# A nanobody against the UPF0250 protein MESMUL_06280

A leucine ends the chain of this target, the UPF0250 protein MESMUL_06280 from Sutterellaceae, closing a short, hydrophobic stretch of strand. That strand, its neighbors and one face of a helix form the site for a 117-residue nanobody. All structures and effects described here come from computational prediction, and real binding may differ.

Target sequence, possibly one domain of the protein: MASSDSEKLLKFPSLFPIKVVGVAREGFTSEIHACVLDLVPDFDPESLENRLSSKGNYQSVTVRVIAQSQEHLDQIYLALNKIDGVKFIL

Starting nanobody: QVQLQESGGGLVEAGGSLRLSCLGSGLVSLIYAMGWFRQAPGKEREFVASIILSIGLTNYADSVKGRFTISRDNAKNTVYLQMSSLKPEDTAVYYCAGFLPAGAAVWGQGTQVTVSS

Predicted complex (target, then binder):
């Protein structure tokens, strides 16, 4: 009997849209961009989206990264989380 | 395909507690991050809490920090939002979201939470 319950793990390489939200400030987007370029040399900066919250207190930056492995994806999340002013990452 | 279903909403007095559940079905192993969001009438949907599933990194909106806890039970394909010390301003439809590769996101249908004063 073939198992119908086999779990599918995340496949790599794959494109991951990572949303980084933090306190709006000058330099927030450029710091995220620099962080991503350090870990993802082939990152496409034109894929970056930047939005302000309705009150202007928070800024959302989405980066779309091709991660090579679970370890690589985890490194990206951990590095982004260290950026000053980050409130959450999705 | 992945589907998410919220449950646990309802009417509660201020100061009370509720636990929301988000049950995933289908190819849930493709989800790398999950979050709770909420939307009150006439307002934009806002972030409440998130968890990065592989590393357990959690984040909370400032307005709920200390009162809400996101957690996961990978064996049940379920993410929870434990809400306590509820305030009338927490009244909203609560949505769970799962984030997948290639820019895809899956949203549940939402569950109403109403906090009376």
């Amino acid at each position: 009997m073939a198992s119908s319950d086999s779990e599918k793990l995340l496949k790599f390489p794959s494109l991951f849209p990572i949303k980084v939200v933090g306190v709006a400030r000058e330099g927030f987007t450029s710091e995220i961009h620099a962080c991503v370029l350090d870990l993802v040399p082939d990152f496409d900066p034109e894929s970056l989206e930047n939005r302000l919250s309705s009150k202007g207190n928070y800024q959302s930056v989405t980066v779309r990264v091709i991660a090579q492995s679970q370890e690589h994806l985890d490194q990206i999340y951990l590095a982004l989380n260290k950026i000053d002013g980050v409130k959450f990452i999705l | 395909q992945v589907q998410l279903q919220e449950s646990g909403g309802g009417l509660v007095e201020a100061g009370g507690s509720l636990r929301l559940s988000c049950l995933g079905s289908g190819l849930v192993s493709l989800i790398y991050a999950m979050g709770w969001f909420r939307q009150a009438p006439g307002k934009e949907r806002e972030f409440v809490a998130s968890i990065i599933l592989s590393i357990g990194l959690t984040n909370y909106a400032d307005s709920v920090k200390g009162r809400f806890t996101i957690s996961r039970d990978n064996a049940k394909n379920t993410v929870y939002l434990q809400m306590s010390s509820l305030k009338p301003e927490d009244t909203a439809v609560y949505y769970c979201a799962g984030f997948l590769p290639a820019g895809a996101a899956v949203w549940g249908q939402g569950t109403q939470v109403t906090v009376s004063s």

Residues are numbered sequentially along each chain, without an antibody numbering scheme. Every substitution is in the nanobody, and each mutant is built on and compared with the incumbent, the best design so far.

## CDR2 and the target helix

The first mutant, L57Y, replaces a CDR2 leucine that rests against Asn81 of the target helix. It is predicted to be damaging. No reliable binding mode emerges, perhaps because an aromatic ring is too bulky here.

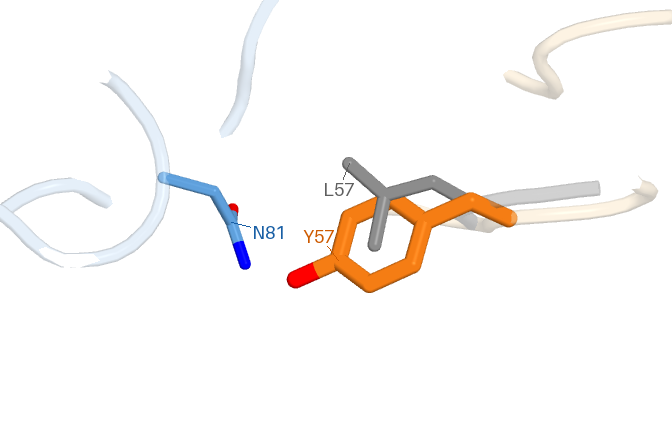
L57Y is overlaid on the earlier pose beside target Asn81, with the old side chain in gray, the new one in orange and the target in blue. Throughout, dashed lines are the polar contacts of just the one model drawn; only those that persist from model to model count as bonds in the text.

S54L removes a serine that hydrogen-bonds to the target's Gln70 and Asp74 and also lies against Gln70. The calculation disfavors it. Leucine touches target Leu10 and Gln70, but without a hydroxyl it loses both hydrogen bonds, a trade that apparently does not pay.

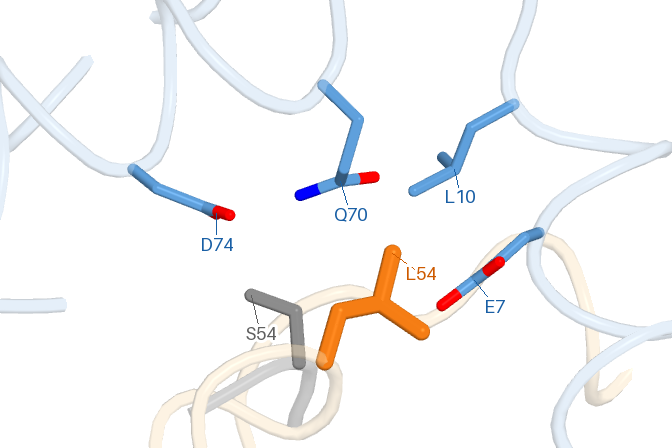
S54L is shown with target Glu7, Leu10, Gln70 and Asp74.

L57I swaps the leucine on target Asn81 for its isomer. The mutant is inferior by the score. Isoleucine still reaches Asn81, but the nanobody's Asn59 loses its hydrogen bond to the backbone of target Ile89. Branching nearer the backbone may shift how the loop sits.

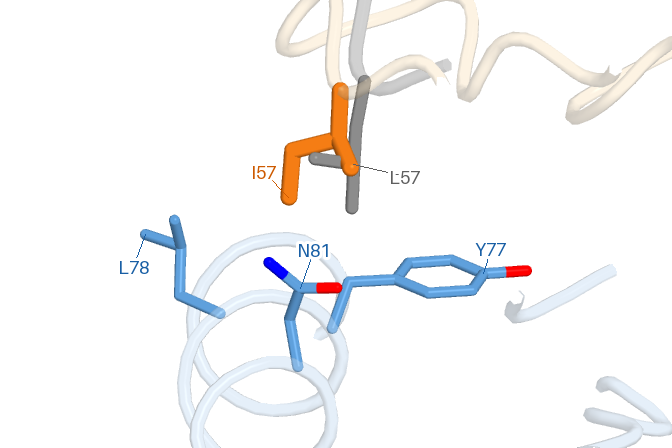
L57I is shown with target Tyr77, Leu78 and Asn81.

L57F puts phenylalanine in place of that same leucine against target Asn81. This is predicted to be strongly deleterious. As with tyrosine, the model cannot place the nanobody with confidence, which suggests that the ring, rather than tyrosine's hydroxyl, is the difficulty.

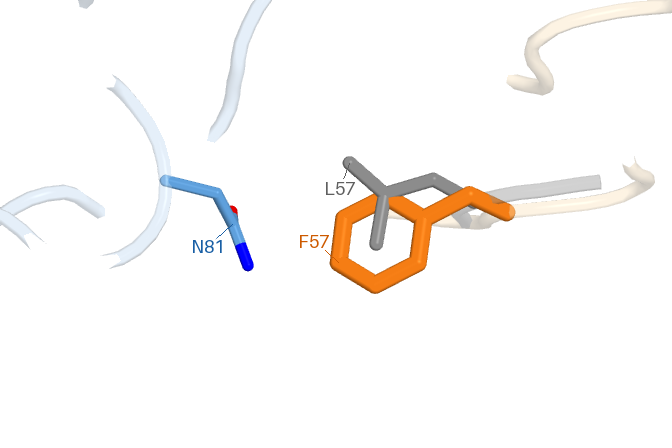
L57F is overlaid on the earlier pose beside target Asn81.

S54E exchanges the serine bonded to target Gln70 and Asp74 for glutamate. The calculation heavily disfavors the change. The complex has no dependable arrangement, plausibly because a longer, negative side chain now faces the negative Asp74.

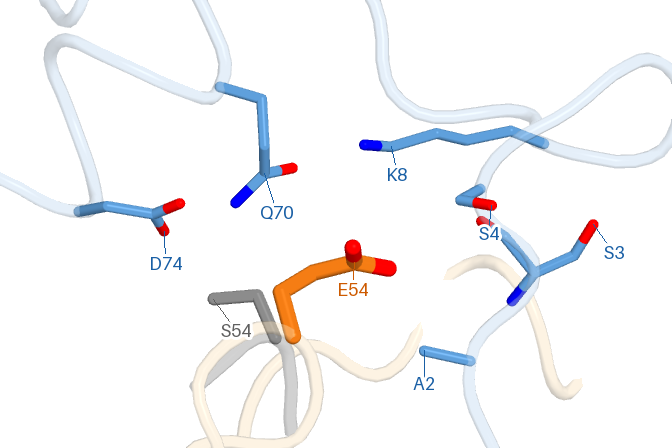
S54E is shown with target Ala2, Ser3, Ser4, Lys8, Gln70 and Asp74.

Next door, I55M alters an isoleucine lying across target Asp74 and Leu78, one helical turn apart. It is predicted to be neutral, and the incumbent stays. Methionine keeps both contacts, so a flexible nonpolar chain seems to serve as well as a branched one.

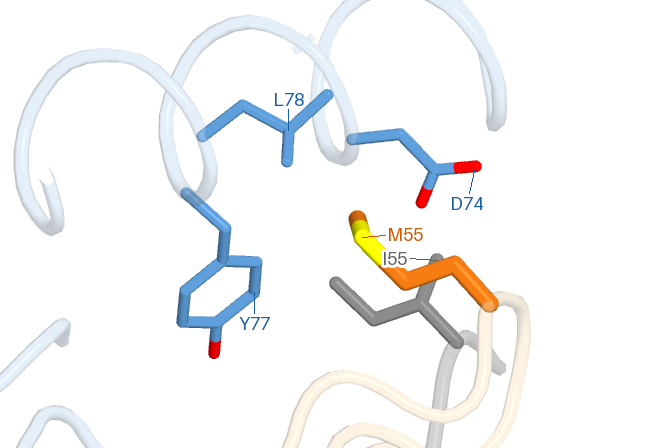
I55M is shown with target Asp74, Tyr77 and Leu78.

I55H gives up the same isoleucine on target Asp74 and Leu78 for histidine. By the score, this mutant is far inferior. Its placement on the target is uncertain; a rigid, polar ring is probably a poor partner for Leu78.

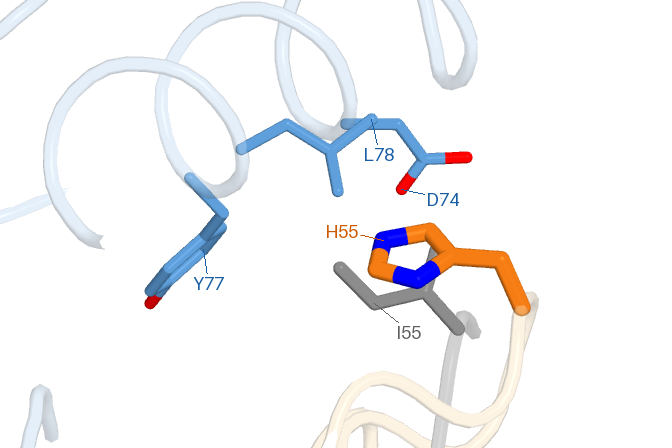
I55H is shown with target Asp74, Tyr77 and Leu78.

## Around target Phe16 and Pro17, and back to the helix

In CDR3, P101N replaces a proline nestled against target Leu10 and Phe16. The substitution is predicted to be highly advantageous, and the mutant becomes the incumbent. Asparagine keeps the Phe16 contact and hydrogen-bonds to target Ser14. The nanobody's Val28, Met34 and Leu53 now touch target Met1, while its Asn59 loses the bond to the Ile89 backbone. The new polar contact may help, as may freeing the loop from proline's ring. The Met1 contacts deserve caution, since chain ends are often mobile.

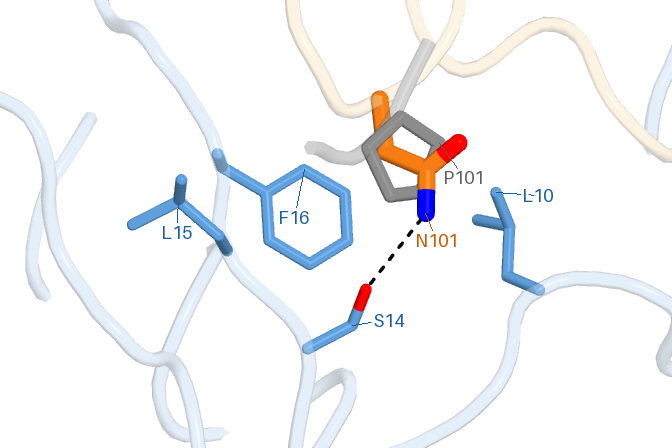
P101N is shown with target Leu10, Ser14, Leu15 and Phe16.

G103L adds a side chain to a glycine that only grazes target Pro17. It is predicted to be deleterious. Leucine does settle on Pro17, and the nanobody gains hydrogen bonds from Tyr32 to the target's Leu90 backbone and from Asn59 to its Asn81. However, CDR1 residues Leu27, Val28 and Leu30 lose their hold on target Met1 and Leu9, which may outweigh those gains.

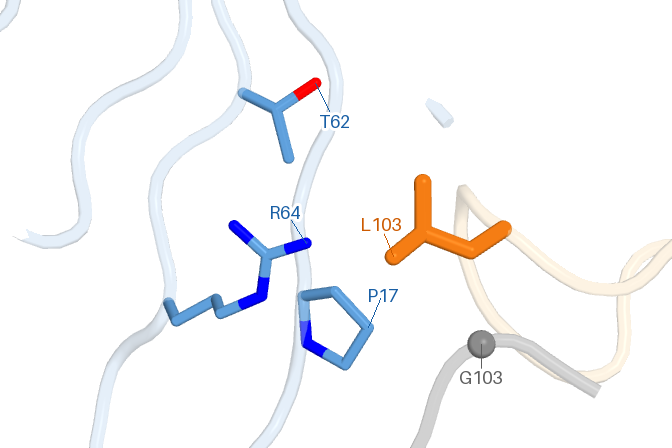
G103L is shown with target Pro17, Thr62 and Arg64.

Back in CDR2, L57E places an acid where leucine meets target Asn81. The result is predicted to be severely damaging. No trustworthy complex forms in the model, and partly burying a charge could be the reason. With both rings and isoleucine also inferior, leucine's particular shape and nonpolar character appear to matter.

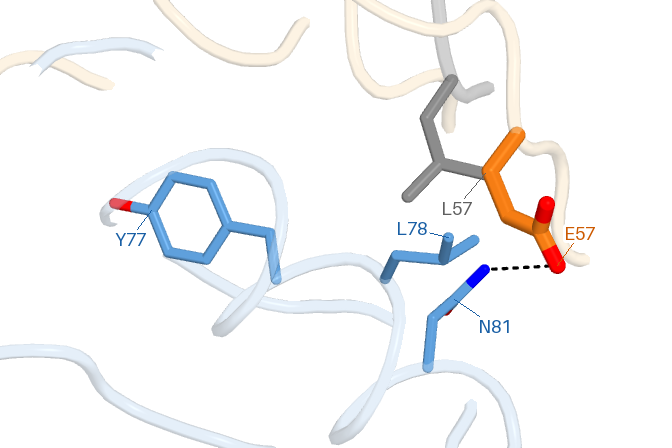
L57E is shown with target Tyr77, Leu78 and Asn81.

L100F changes a CDR3 leucine that has no consistent contact with the target. It is predicted to be tolerated, without displacing the incumbent. The ring merely brushes target Pro17, and CDR1 loses contacts with target Glu7 and Leu9. This position probably contributes little directly.

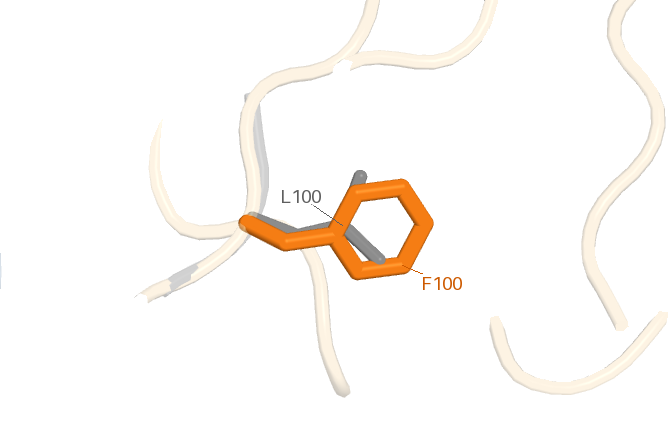
L100F is shown alone, with no target residue near enough to draw.

## CDR1 and the target strands

Y32Q replaces a CDR1 tyrosine that leans on target Phe16 and Tyr77. The calculation favors it, and this mutant takes over as incumbent. Glutamine keeps only the Phe16 contact, but the nanobody's Ala33 now reaches target Leu90 and its Asn59 hydrogen-bonds to Asn81. Its Ser29 shifts a hydrogen bond from the backbone of target Glu7 to that of Lys8, and some contacts with Met1 and Leu9 lapse. A slimmer side chain may let the surrounding loops seat better.

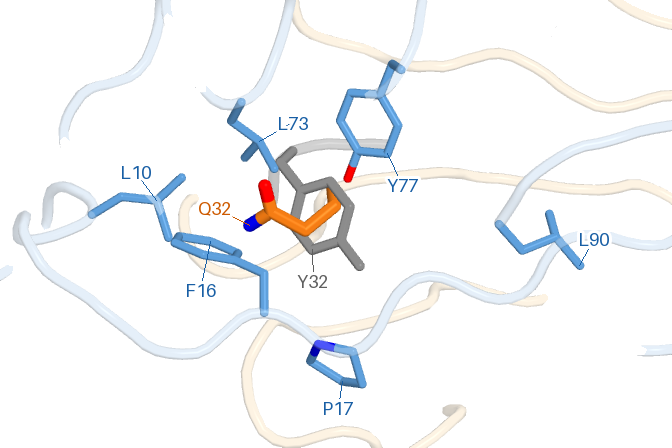
Y32Q is shown with target Leu10, Phe16, Pro17, Leu73, Tyr77 and Leu90.

S50W enlarges a CDR2 serine that by now just skims target Phe88, Ile89 and Leu90. It is strongly disfavored by the calculation. The model finds no convincing way to dock the mutant, most likely because tryptophan cannot fit against the terminal strand. Light contact need not mean spare room.

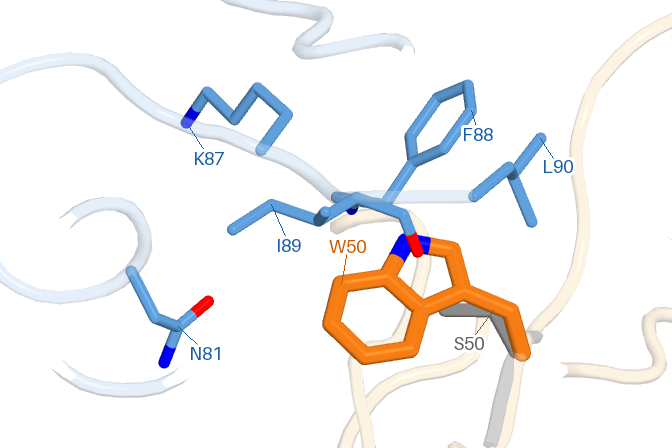
S50W is overlaid on the earlier pose with target Asn81, Lys87, Phe88, Ile89 and Leu90.

G103E returns to the glycine at the edge of target Pro17. The substitution is predicted to be beneficial and joins P101N and Y32Q in the incumbent. Glutamate lies on Pro17 and forms a salt bridge with target Arg64, although it also approaches the like-charged Glu49. Elsewhere, the nanobody's Gln32 gains a hydrogen bond to target Gln70, its Ala33 leaves Leu90, and its Lys65 comes near the like-charged Lys87. Leucine also reached Pro17, on an earlier incumbent, so the charge pairing is the likelier source of the benefit.

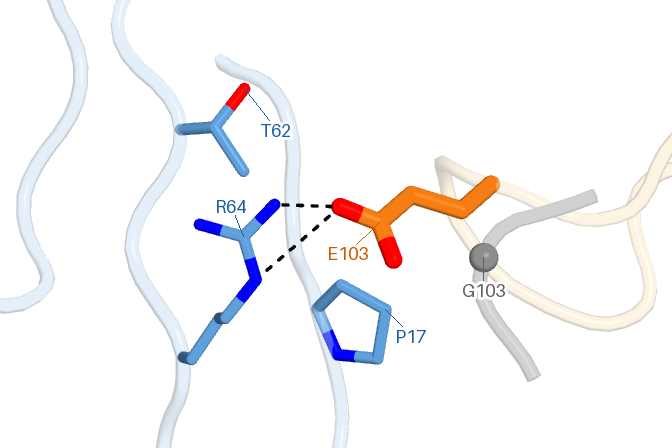
G103E is shown with target Pro17, Thr62 and Arg64.

F99N replaces the CDR3 phenylalanine that presses on the target's terminal Leu90. The score rates this mutant inferior. Asparagine still touches Leu90 but offers less hydrophobic surface. The nanobody's Ala102 also loses its packing and backbone hydrogen bond with target Pro17, so the ring may help hold CDR3 in position.

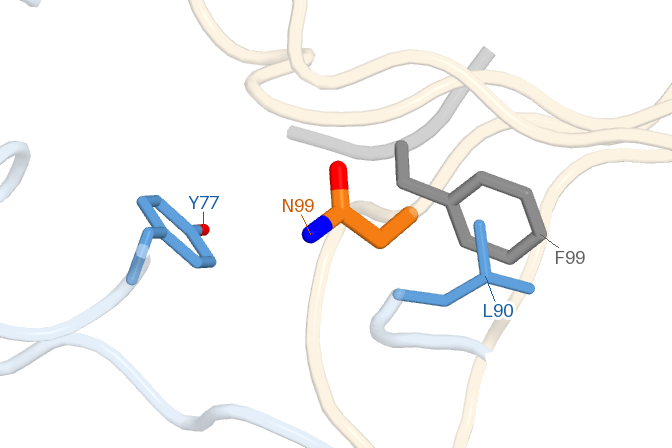
F99N is shown with target Tyr77 and Leu90.

S29Y alters the CDR1 serine that touches target Lys8 and hydrogen-bonds to its backbone. The effect is predicted to be neutral, and the substitution is not kept. Tyrosine makes no lasting contact, and the nanobody's Leu30 lets go of target Leu9. These contacts with the target's N-terminal loop therefore seem dispensable.

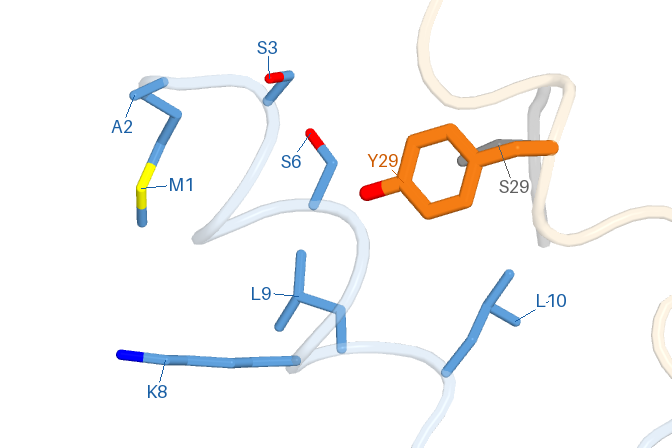
S29Y is shown with target Met1, Ala2, Ser3, Ser6, Lys8, Leu9 and Leu10.

F99G strips away the phenylalanine side chain resting on target Leu90. This is predicted to be damaging. Glycine has no stable contact, and the salt bridge from the nanobody's Asp62 to target Lys87 disappears. As in F99N, its Gln32 picks up target Leu73 and Tyr77 and its Ala33 picks up Leu90, but they apparently cannot stand in for the ring.

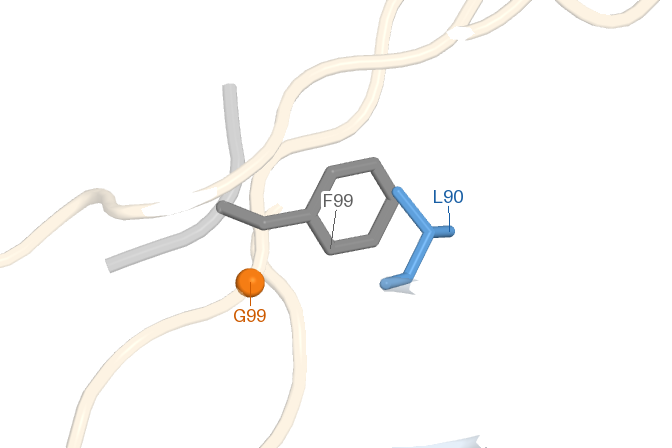
F99G is shown with target Leu90.

## CDR2 between strand and helix

N59L replaces an asparagine that hydrogen-bonds to target Asn81 and lies along Lys87 and Phe88. The mutant is markedly inferior by the score. Leucine retains only the Phe88 contact. Since the two side chains are similar in size, the missing polar amide is the probable cause.

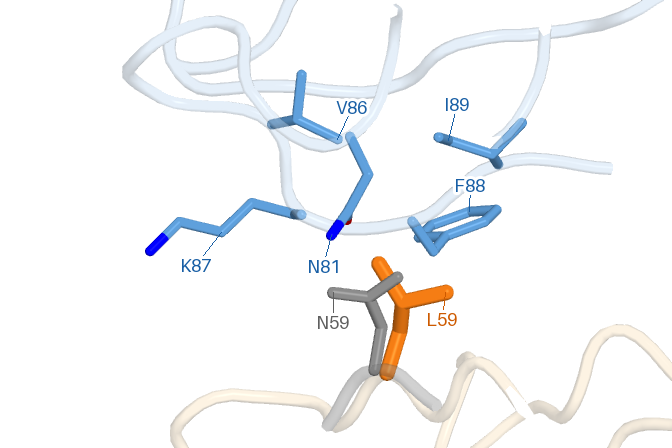
N59L is shown with target Asn81, Val86, Lys87, Phe88 and Ile89.

S54F changes the nanobody serine that, in this incumbent, hydrogen-bonds to target Asp74 alone. It is predicted to be highly deleterious. Phenylalanine rests on target Gln70 and leaves Asp74 without that partner. Together with the leucine and glutamate mutants, this suggests a need for a small hydrogen-bond donor.

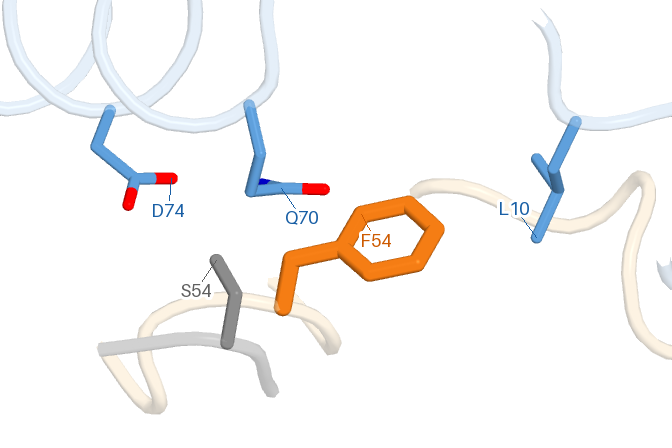
S54F is shown with target Leu10, Gln70 and Asp74.

## The whole interface

The best design carries Y32Q, P101N and G103E. It is far superior to the start by the score, and its interface is predicted with confidence.

Final nanobody: QVQLQESGGGLVEAGGSLRLSCLGSGLVSLIQAMGWFRQAPGKEREFVASIILSIGLTNYADSVKGRFTISRDNAKNTVYLQMSSLKPEDTAVYYCAGFLNAEAAVWGQGTQVTVSS

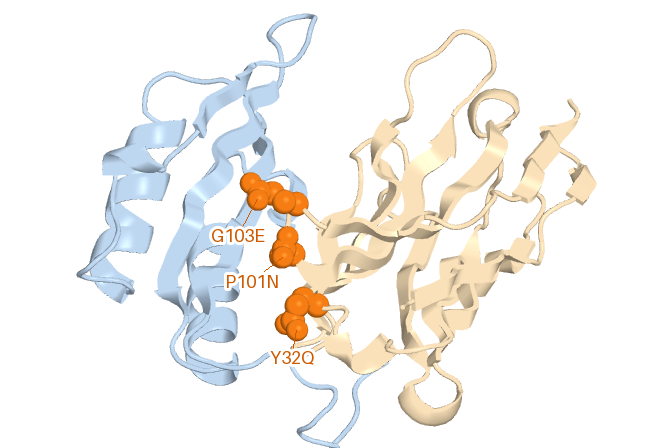
The final complex has the target in pale blue, the nanobody in pale orange and the side chains that differ from the start as orange spheres.

Along the target helix, the predictions favor a close-fitting CDR2: serine at 54 for Asp74, isoleucine or methionine at 55 for Leu78, leucine at 57 for Asn81, and asparagine at 59 to link Asn81 with the terminal strand. On that strand, they favor a large hydrophobic side chain at nanobody position 99 to cover Leu90. The framework's Phe47 on target Phe88 and Asp62 on target Lys87, and CDR2's Ile52 on target Tyr77, also contribute contacts but remain untested.

Around target Phe16 and Pro17, the predictions favor polar side chains, namely glutamine at nanobody position 32, asparagine at 101 and glutamate at 103, the last within reach of target Arg64. Positions 29 and 100 appear permissive. The choices they disfavor are rings at 50, 54, 55 or 57, acids at 54 or 57, isoleucine at 57, leucine at 54, 59 or 103, and a small side chain at 99.